The surface covered by this binder runs from two short helices of the target, across the edge of its beta sheet, to an exposed loop. It is largely polar, with several arginines and some accessible backbone. The target is a TF-B3 domain-containing protein from Acer (maple), possibly just one domain of it, and the binder was a 67-residue minibinder with three helices.

Target sequence: MAIFTKTLSSSDIERRLTIPGDCAAEFPPFHRDQHNEFNVKDDESGHQWIFRCARQSATNYGIVINSGWLQFARSKNLEVGDKIHFQKGLDHSTRAHHYRIGVTKKNRPNNSE

Starting binder sequence: DEDDLLAEGLDPDEVRAEFLDILRDDRENMALSAEQGDVEGYAMARRNYFRALRAFRRWLRRLAARQ

Predicted structure:
């Protein structure tokens, strides 16, 4: 189940991922007093990433992914104009949500993925 | 600077906590890059950390001036 798709800005590549405002309601609610680390699986490689989600009203409006994001963006050589696809599924064995992330390169629509 | 944006009406304690979270996350990204031997990633995370720290210090000065 897709949560959002975003075309990446320079800030997204260099600092942190901001969650699009019109799809913030699709993202699970964030409570400041709760630990908001979660696992995200890279659709292409199957590699597990640990991200930290936070609400940042004073510096960036809305929800952001901070810790771990820079390393993901660099490992995938993400560039301004690339797209990410953030998805959520239900793990039937644990009844817990699983997150997945996909990448579409702006200049390389690749049939061999 | 986008780090200087402060939504009016926010509780100062919540704003302070938000800045501290940003600084912690930037430090974590520095550590992760260092573990991976990613010199450029470390430099980016360090730049982000000090940018956030400067914004936090500016906000603290503004808060103190309201006394």
């Amino acid at each position: 189940m897709a949560i959002f798709t975003k075309t990446l800005s320079s800030s997204d590549i260099e600092r942190r991922l901001t969650i699009p405002g019109d799809c913030a309601a699709e993202f699970p609610p964030f409570h400041r007093d709760q630990h908001n680390e979660f696992n995200v699986k890279d659709d292409e490689s199957g590699h597990q990433w640990i991200f930290r989600c936070a609400r940042q009203s004073a510096t960036n409006y809305g929800i952001v992914i901070n810790s771990g994001w820079l390393q993901f963006a660099r490992s995938k050589n993400l560039e301004v104009g690339d797209k990410i696809h953030f998805q959520k599924g239900l793990d039937h064995s644990t009844r817990a949500h699983h997150y997945r992330i996909g990448v579409t390169k702006k200049n390389r629509p690749n049939n061999s993925e | 600077d986008e780090d200087d944006l402060l939504a009016e009406g926010l509780d100062p304690d919540e704003v302070r906590a938000e800045f501290l979270d940003i600084l912690r996350d930037d430090r974590e990204n520095m550590a992760l890059s260092a573990e991976q031997g990613d010199v450029e990633g470390y430099a980016m995370a360090r730049r982000n950390y000090f940018r956030a720290l400067r914004a936090f210090r500016r906000w603290l000065r503004r808060l103190a001036a309201r006394q």

All structures and effects below came from a structure prediction model rather than from measurement, and real binding may differ. Every mutation was made in the binder, and each variant was compared with the parent sequence, meaning the best design up to that point.

R51L, in helix 3, sharply reduced predicted binding. The binder's Arg51 had sat near the target's Arg15, an apparent repulsion that looked worth removing. With leucine, however, the binder adopted a different pose, with Leu51 against the target's Asp22. The original contacts do not explain why arginine did better, and they show that neighboring like charges are not necessarily a defect.

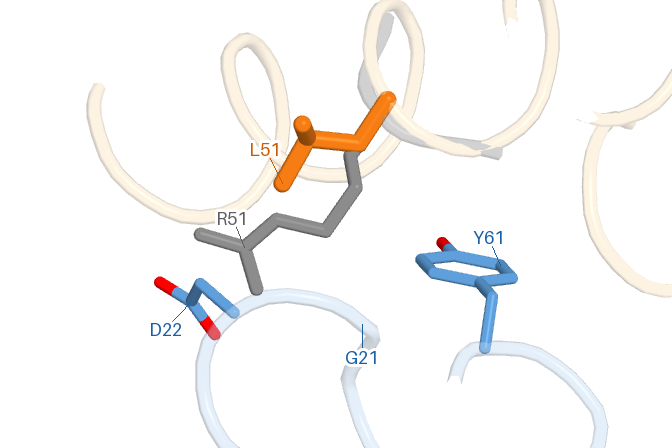
R51L near target Gly21, Asp22 and Tyr61, with the parent overlaid on the variant's pose; in the close-ups, old side chains are gray, new ones orange and target residues blue. In every panel, a dashed line is a polar contact in that particular model; the text goes by what most predictions agree on, which may be fewer bonds.

L32V, in helix 2, also caused a large drop in predicted binding. Leu32 had rested against the target's Gln71, whereas the valine variant could not be placed reliably. Valine is shorter and branches next to the backbone, so it may both reach less far and suit the helix less well.

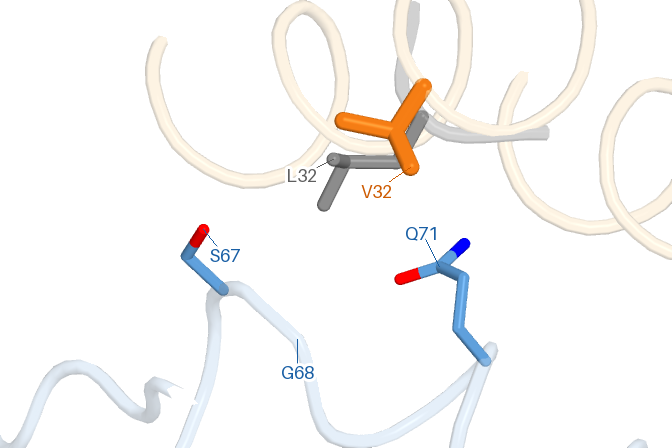
L32V overlaid on the parent's pose, with target Ser67, Gly68 and Gln71.

With E18K, predicted binding was reduced. Glu18, in helix 2, had lain along the target's Gln56 and hydrogen-bonded to the backbone of Ser57 and Ala58 in the exposed loop. A carboxylate can accept hydrogen bonds from backbone NH groups, which lysine cannot. Lys18 only grazed the target's Asn60 in a shifted pose, and a new bond from the binder's Asn29 to the backbone of target Arg15 apparently did not compensate.

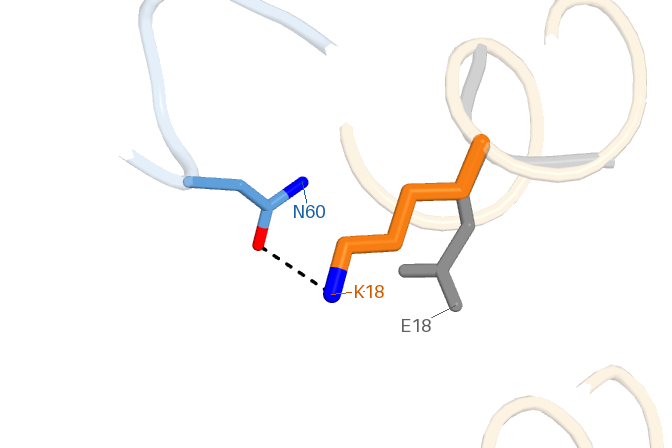
E18K beside target Asn60, with the parent overlaid on the variant's pose.

E18L, at the same position, reduced predicted binding severely. The model found no convincing arrangement for the complex. Leucine offers a greasy surface but no hydrogen bonds, which suggests that simply covering this loop was not enough.

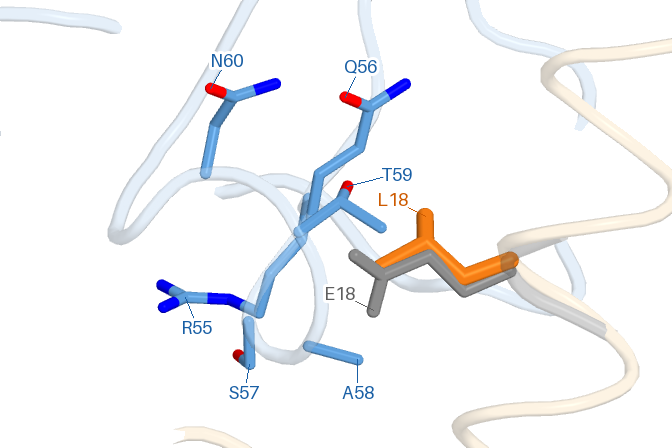
E18L overlaid on the parent's pose, with target residues Arg55 through Asn60.

Predicted binding fell steeply with N48G. Asn48, in helix 3, had hydrogen-bonded to the backbone of the target's Glu14 and leaned on Arg15. Glycine made no lasting contact, the pose moved, and the binder's Leu32 lost the target's Gln71. Removing the amide probably cost an anchor, and glycine may also have loosened the helix.

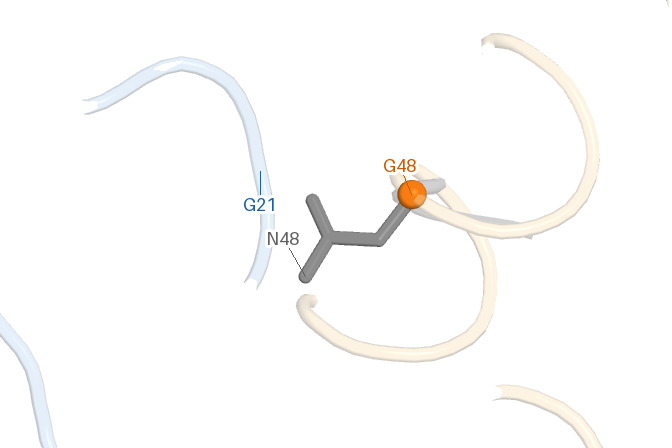
N48G with target Gly21, with the parent overlaid on the variant's pose.

E40Q, in helix 3, improved predicted binding. Glu40 had formed a salt bridge with the target's Arg74, which the glutamine only brushed, while the binder's Asn29 gained a hydrogen bond to the backbone of target Asn66. Because the binder's Asp38 already paired with Arg74, a second acid nearby may have added little. This variant became the parent sequence.

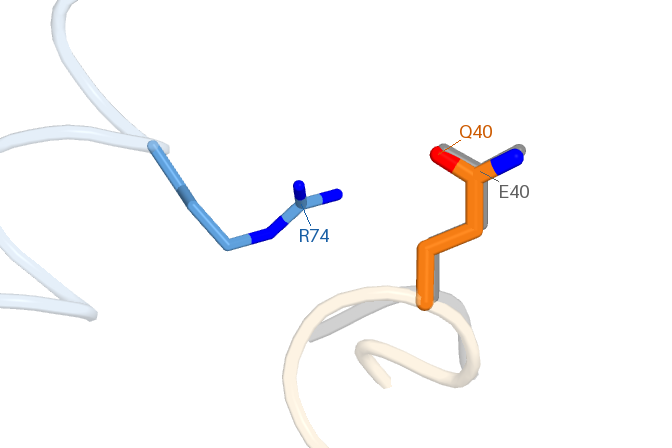
E40Q beside target Arg74.

L5I, in helix 1, left predicted binding essentially unchanged. Leu5 had lain against the target's Ala58 and Thr59, whereas isoleucine just reached Ala58, and the binder's Gln40 settled against target Arg74. The exact fit at position 5 seemed to matter little, and the parent sequence was kept.

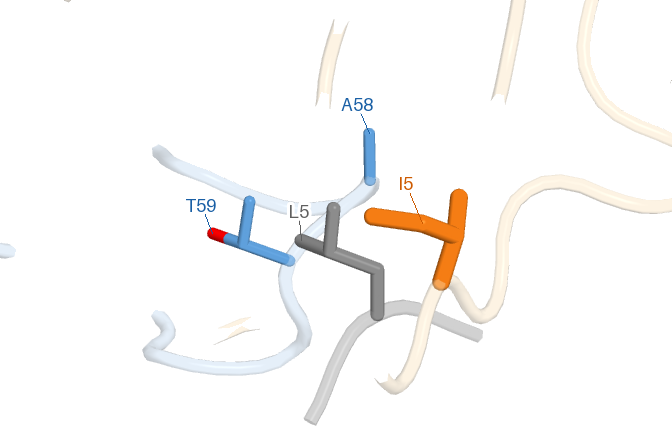
L5I with target Ala58 and Thr59.

Together, E14F, E28K and N48K greatly reduced predicted binding. In helix 2, the binder's Glu14 had paired with the target's Arg32, and Glu28 had hydrogen-bonded to target Ser67 while lying near Glu37. Asn48 had held the backbone of the target's own Glu14. The variant had no dependable pose. Moving toward positive charge against an arginine-rich surface was a plausible cause, but no single mutation could be blamed.

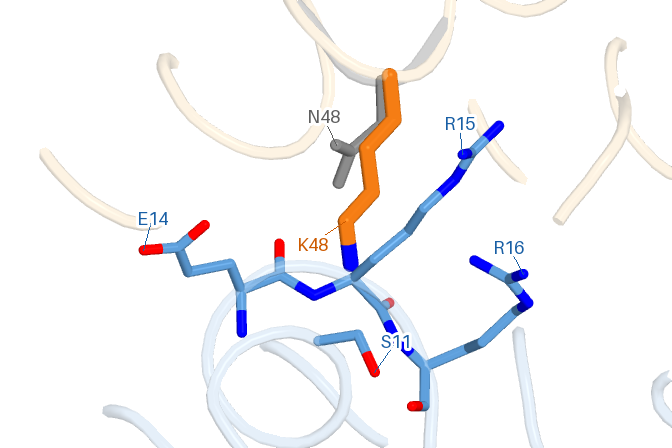
N48K overlaid on the parent's pose, with target Ser11, Glu14, Arg15 and Arg16.

I22Q, in helix 2, brought a large reduction in predicted binding. Ile22 had sat against the target's Gln56, but glutamine scarcely met it and the binder docked differently. A firm nonpolar side chain may have been needed to seat this part of the helix.

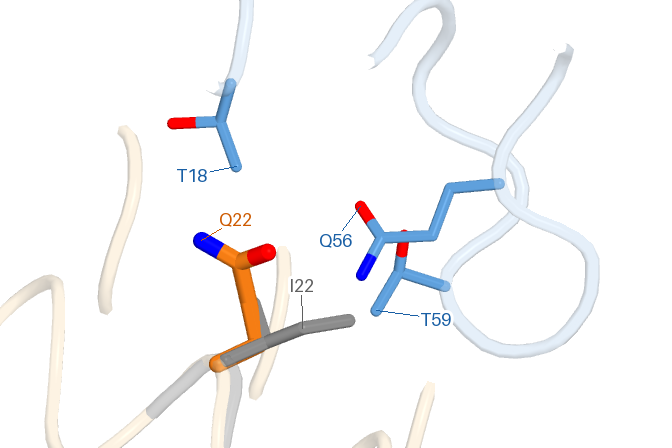
I22Q with target Thr18, Gln56 and Thr59, with the parent overlaid on the variant's pose.

The combination of D4E, M44R and A45P left predicted binding much reduced. Position 4, in helix 1, made only glancing contacts before and after. In helix 3, Met44 had nestled among the target's Glu14, Leu70 and Arg74, and Ala45 had skimmed Leu70; neither replacement kept a stable contact. The pose shifted, and helix 2 lost contacts with target Gln56, Ser67 and Gly68. Proline disrupts helices and arginine could repel Arg74, so either might have been responsible.

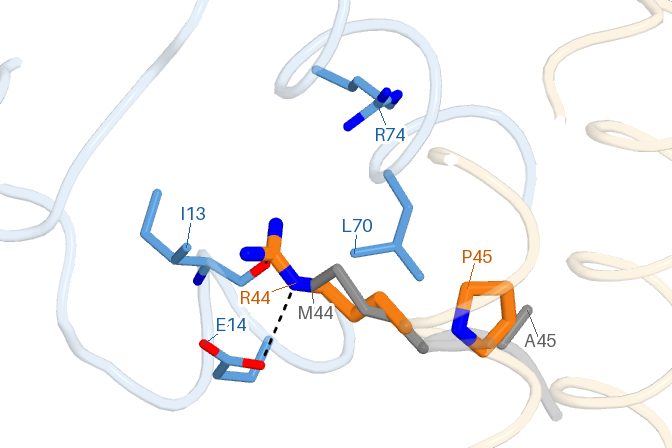
M44R and A45P with target Ile13, Glu14, Leu70 and Arg74.

Predicted binding was improved by D25A, in helix 2. Asp25 had made a salt bridge with the target's Arg52 and a hydrogen bond to Asn66, and had touched Asn66 and Ser67. Alanine simply rested on Asn66. Burying a carboxylate means stripping away its water, a cost those bonds may not have repaid, and alanine also favors a helix. D25A joined E40Q in the parent sequence.

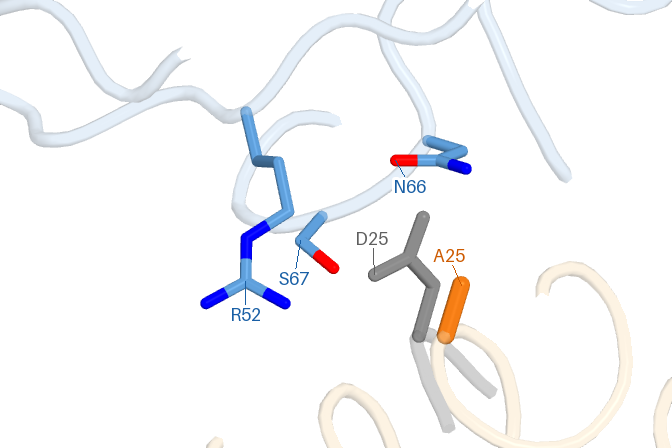
D25A with target Arg52, Asn66 and Ser67.

M44N reduced predicted binding drastically. Met44 had been lying against the target's Glu14 and Arg74, and with asparagine the model could not settle on a pose. Long charged side chains have nonpolar stems, which flexible methionine can cover and a short polar residue probably could not.

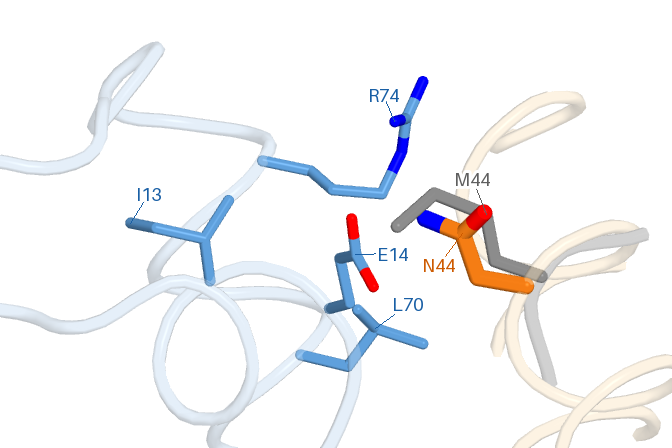
M44N overlaid on the parent's pose, with target Ile13, Glu14, Leu70 and Arg74.

A7V made no appreciable difference to predicted binding. Neither side chain at this binder loop position stayed in contact with the target, and the mutation was not carried forward.

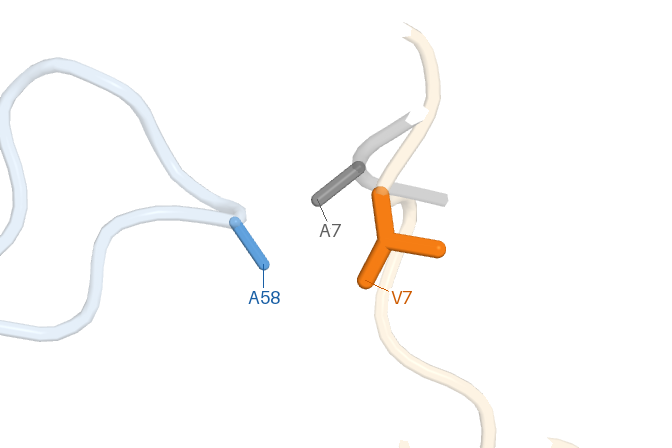
A7V with target Ala58.

After G41T, in helix 3, predicted binding was reduced. Gly41 had lightly touched the target's Leu70 and Arg74; threonine pressed against both and hydrogen-bonded to Arg74. Elsewhere, the binder's Asn29 gained contact with target Leu70 and its Arg51 with target Arg15, but Asp26 lost a salt bridge to that arginine and Gln36 left target Gln71. Extra bulk at such a close approach may have pushed the binder out of its better fit.

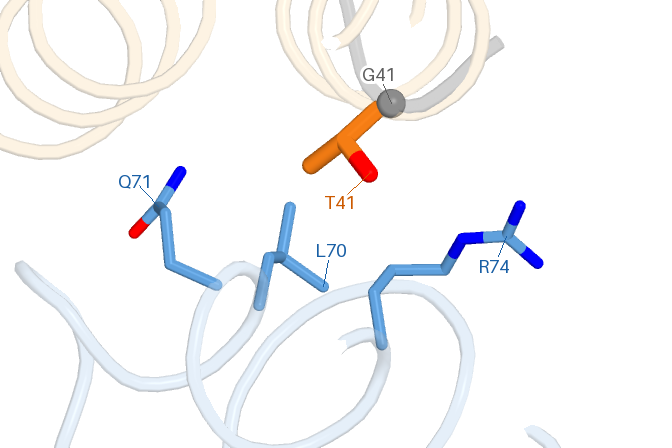
G41T with target Leu70, Gln71 and Arg74.

D3E, E14A and Q36M jointly improved predicted binding. In helix 1, position 3 gave up its salt bridge with the target's Arg15, and the binder's Glu2 gained one. In helix 2, the binder's Glu14 had by then no steady partner, whereas Ala14 sat against target Ala58. Met36 lay on target Gln71, as Gln36 had. The binder's Asp4 also gained contact with target Tyr61, and Asp21 a hydrogen bond to target Asn66, while binder residues 10, 26 and 48 each lost an interaction. More nonpolar contact may have helped, though the three effects could not be separated. All three mutations entered the parent sequence.

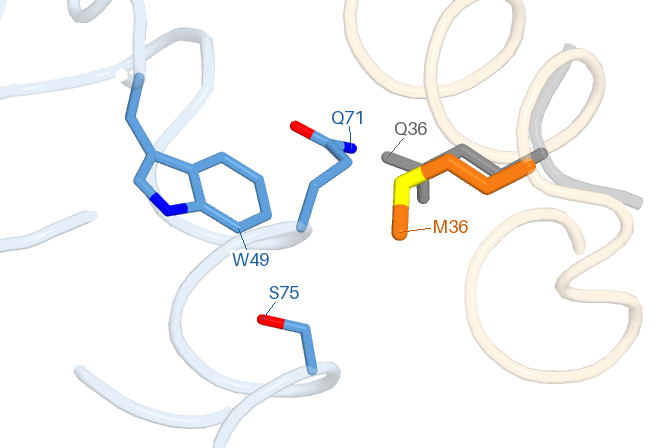
Q36M with target Trp49, Gln71 and Ser75.

A variant carrying D4G, L32E and Q40L showed reduced predicted binding. Gly4 lost the target's Tyr61, and Leu40 gave up the hydrogen bond that Gln40 was by then making to target Arg74. Glu32 stayed against target Gln71 and added hydrogen bonds to Ser67 and the Gly68 backbone, but the binder's Asn29 lost its own bond to that backbone, and Met44 lost target Arg74. New salt bridges from the binder's Asp1 and Asp26 did not rescue the combination, and the cause could not be assigned to one mutation.

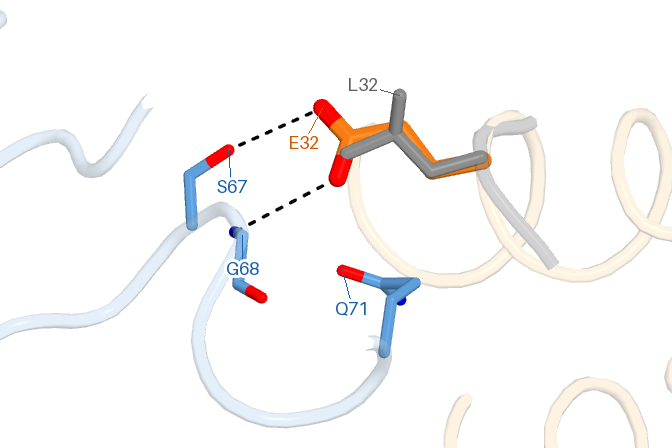
L32E with target Ser67, Gly68 and Gln71.

E18W reduced predicted binding. Tryptophan covered the target's Gln56, Ser57 and Ala58 and bonded to the Gln56 backbone, but glutamate's two backbone bonds were gone. The binder's Leu10 gained a contact, while Glu2, Asp4 and Ala14 lost theirs. As with lysine and leucine, the likely lesson was that this loop suited a hydrogen-bond acceptor.

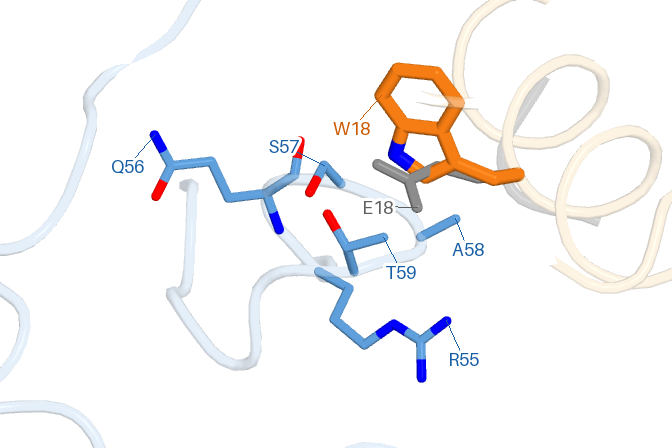
E18W with target residues Arg55 through Thr59.

Predicted binding dropped heavily when R24L, E28R and A45L were combined. Arg24, in helix 2, had hydrogen-bonded to the target's His35 despite lying near Arg52, and leucine kept no contact. Arg28 gave up glutamate's bond to target Ser67 and placed a positive charge near Arg52. Leu45 did reach target Leu70, but the binder's Gln40 and Met44 no longer lay against target Arg74. Lost hydrogen bonds, repulsion and crowding could each have contributed.

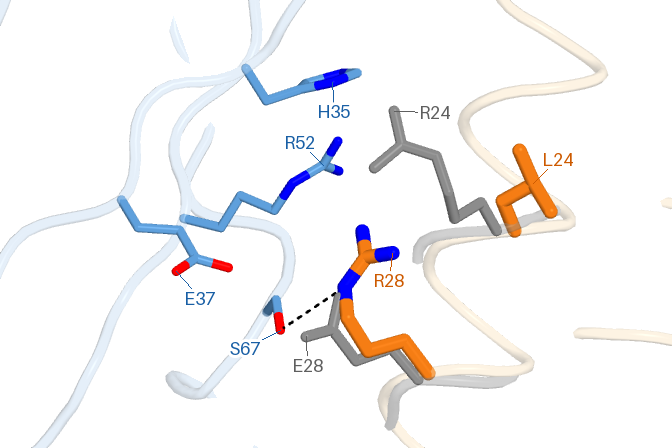
E28R and R24L with target His35, Glu37, Arg52 and Ser67.

With Q40N, predicted binding stayed about the same. The shorter amide lost glutamine's hydrogen bond and only skimmed the target's Arg74. The binder's Met44 also lost that arginine, while Asp1 gained a salt bridge with target Arg16. A neutral amide at position 40 may therefore have mattered more than the particular bond. The parent sequence kept glutamine.

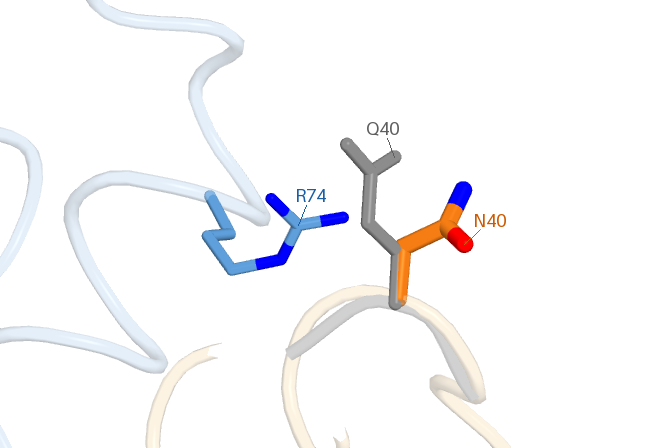
Q40N beside target Arg74.

The best design overall carried D3E, E14A, D25A, Q36M and E40Q. Its predicted binding was greatly improved over the starting design, and its interface was modelled with confidence.

Final binder sequence: DEEDLLAEGLDPDAVRAEFLDILRADRENMALSAEMGDVQGYAMARRNYFRALRAFRRWLRRLAARQ

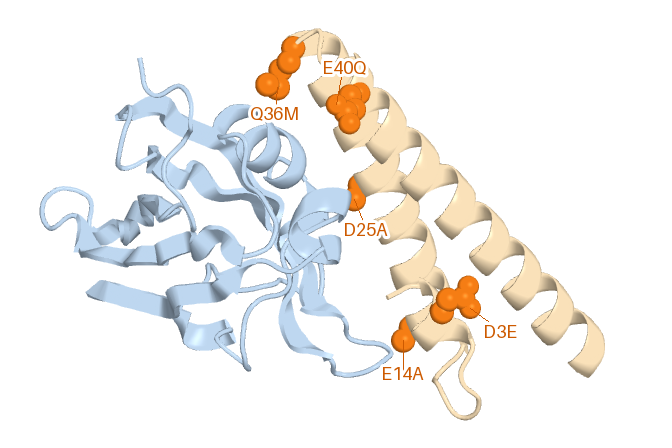
The final complex, with the target in pale blue, the binder in pale orange and side chains that differ from the start as orange spheres.

Against this target, the predictions favor a binder that holds exposed backbone with polar side chains: glutamate at position 18 for the target's Ser57 and Ala58, and asparagine at 48 for the target's Glu14. They favor nonpolar residues along the stems of the target's long side chains, namely Ile22 near Gln56, Leu32 on Gln71, and Met44 between Glu14 and Arg74. Small residues suit the close approaches, with Ala25 over target Asn66 and Gly41 by target Leu70. Beside target Arg74, where the binder's Asp38 supplies the charge, a neutral amide is preferred at position 40. Arg51 is worth keeping, and the binder's Ala14, Arg24, Glu28 and Met36 are supported more tentatively, having been changed only in combinations.

The predictions argue against shortening the nonpolar side chains at 32 and 44, making position 22 polar, replacing the backbone-binding residues, or adding bulk at 41. They also caution against judging a mutation by its local contacts alone, since giving up a salt bridge twice improved predicted binding as a single change, while adding a hydrogen bond at position 41 accompanied a reduction.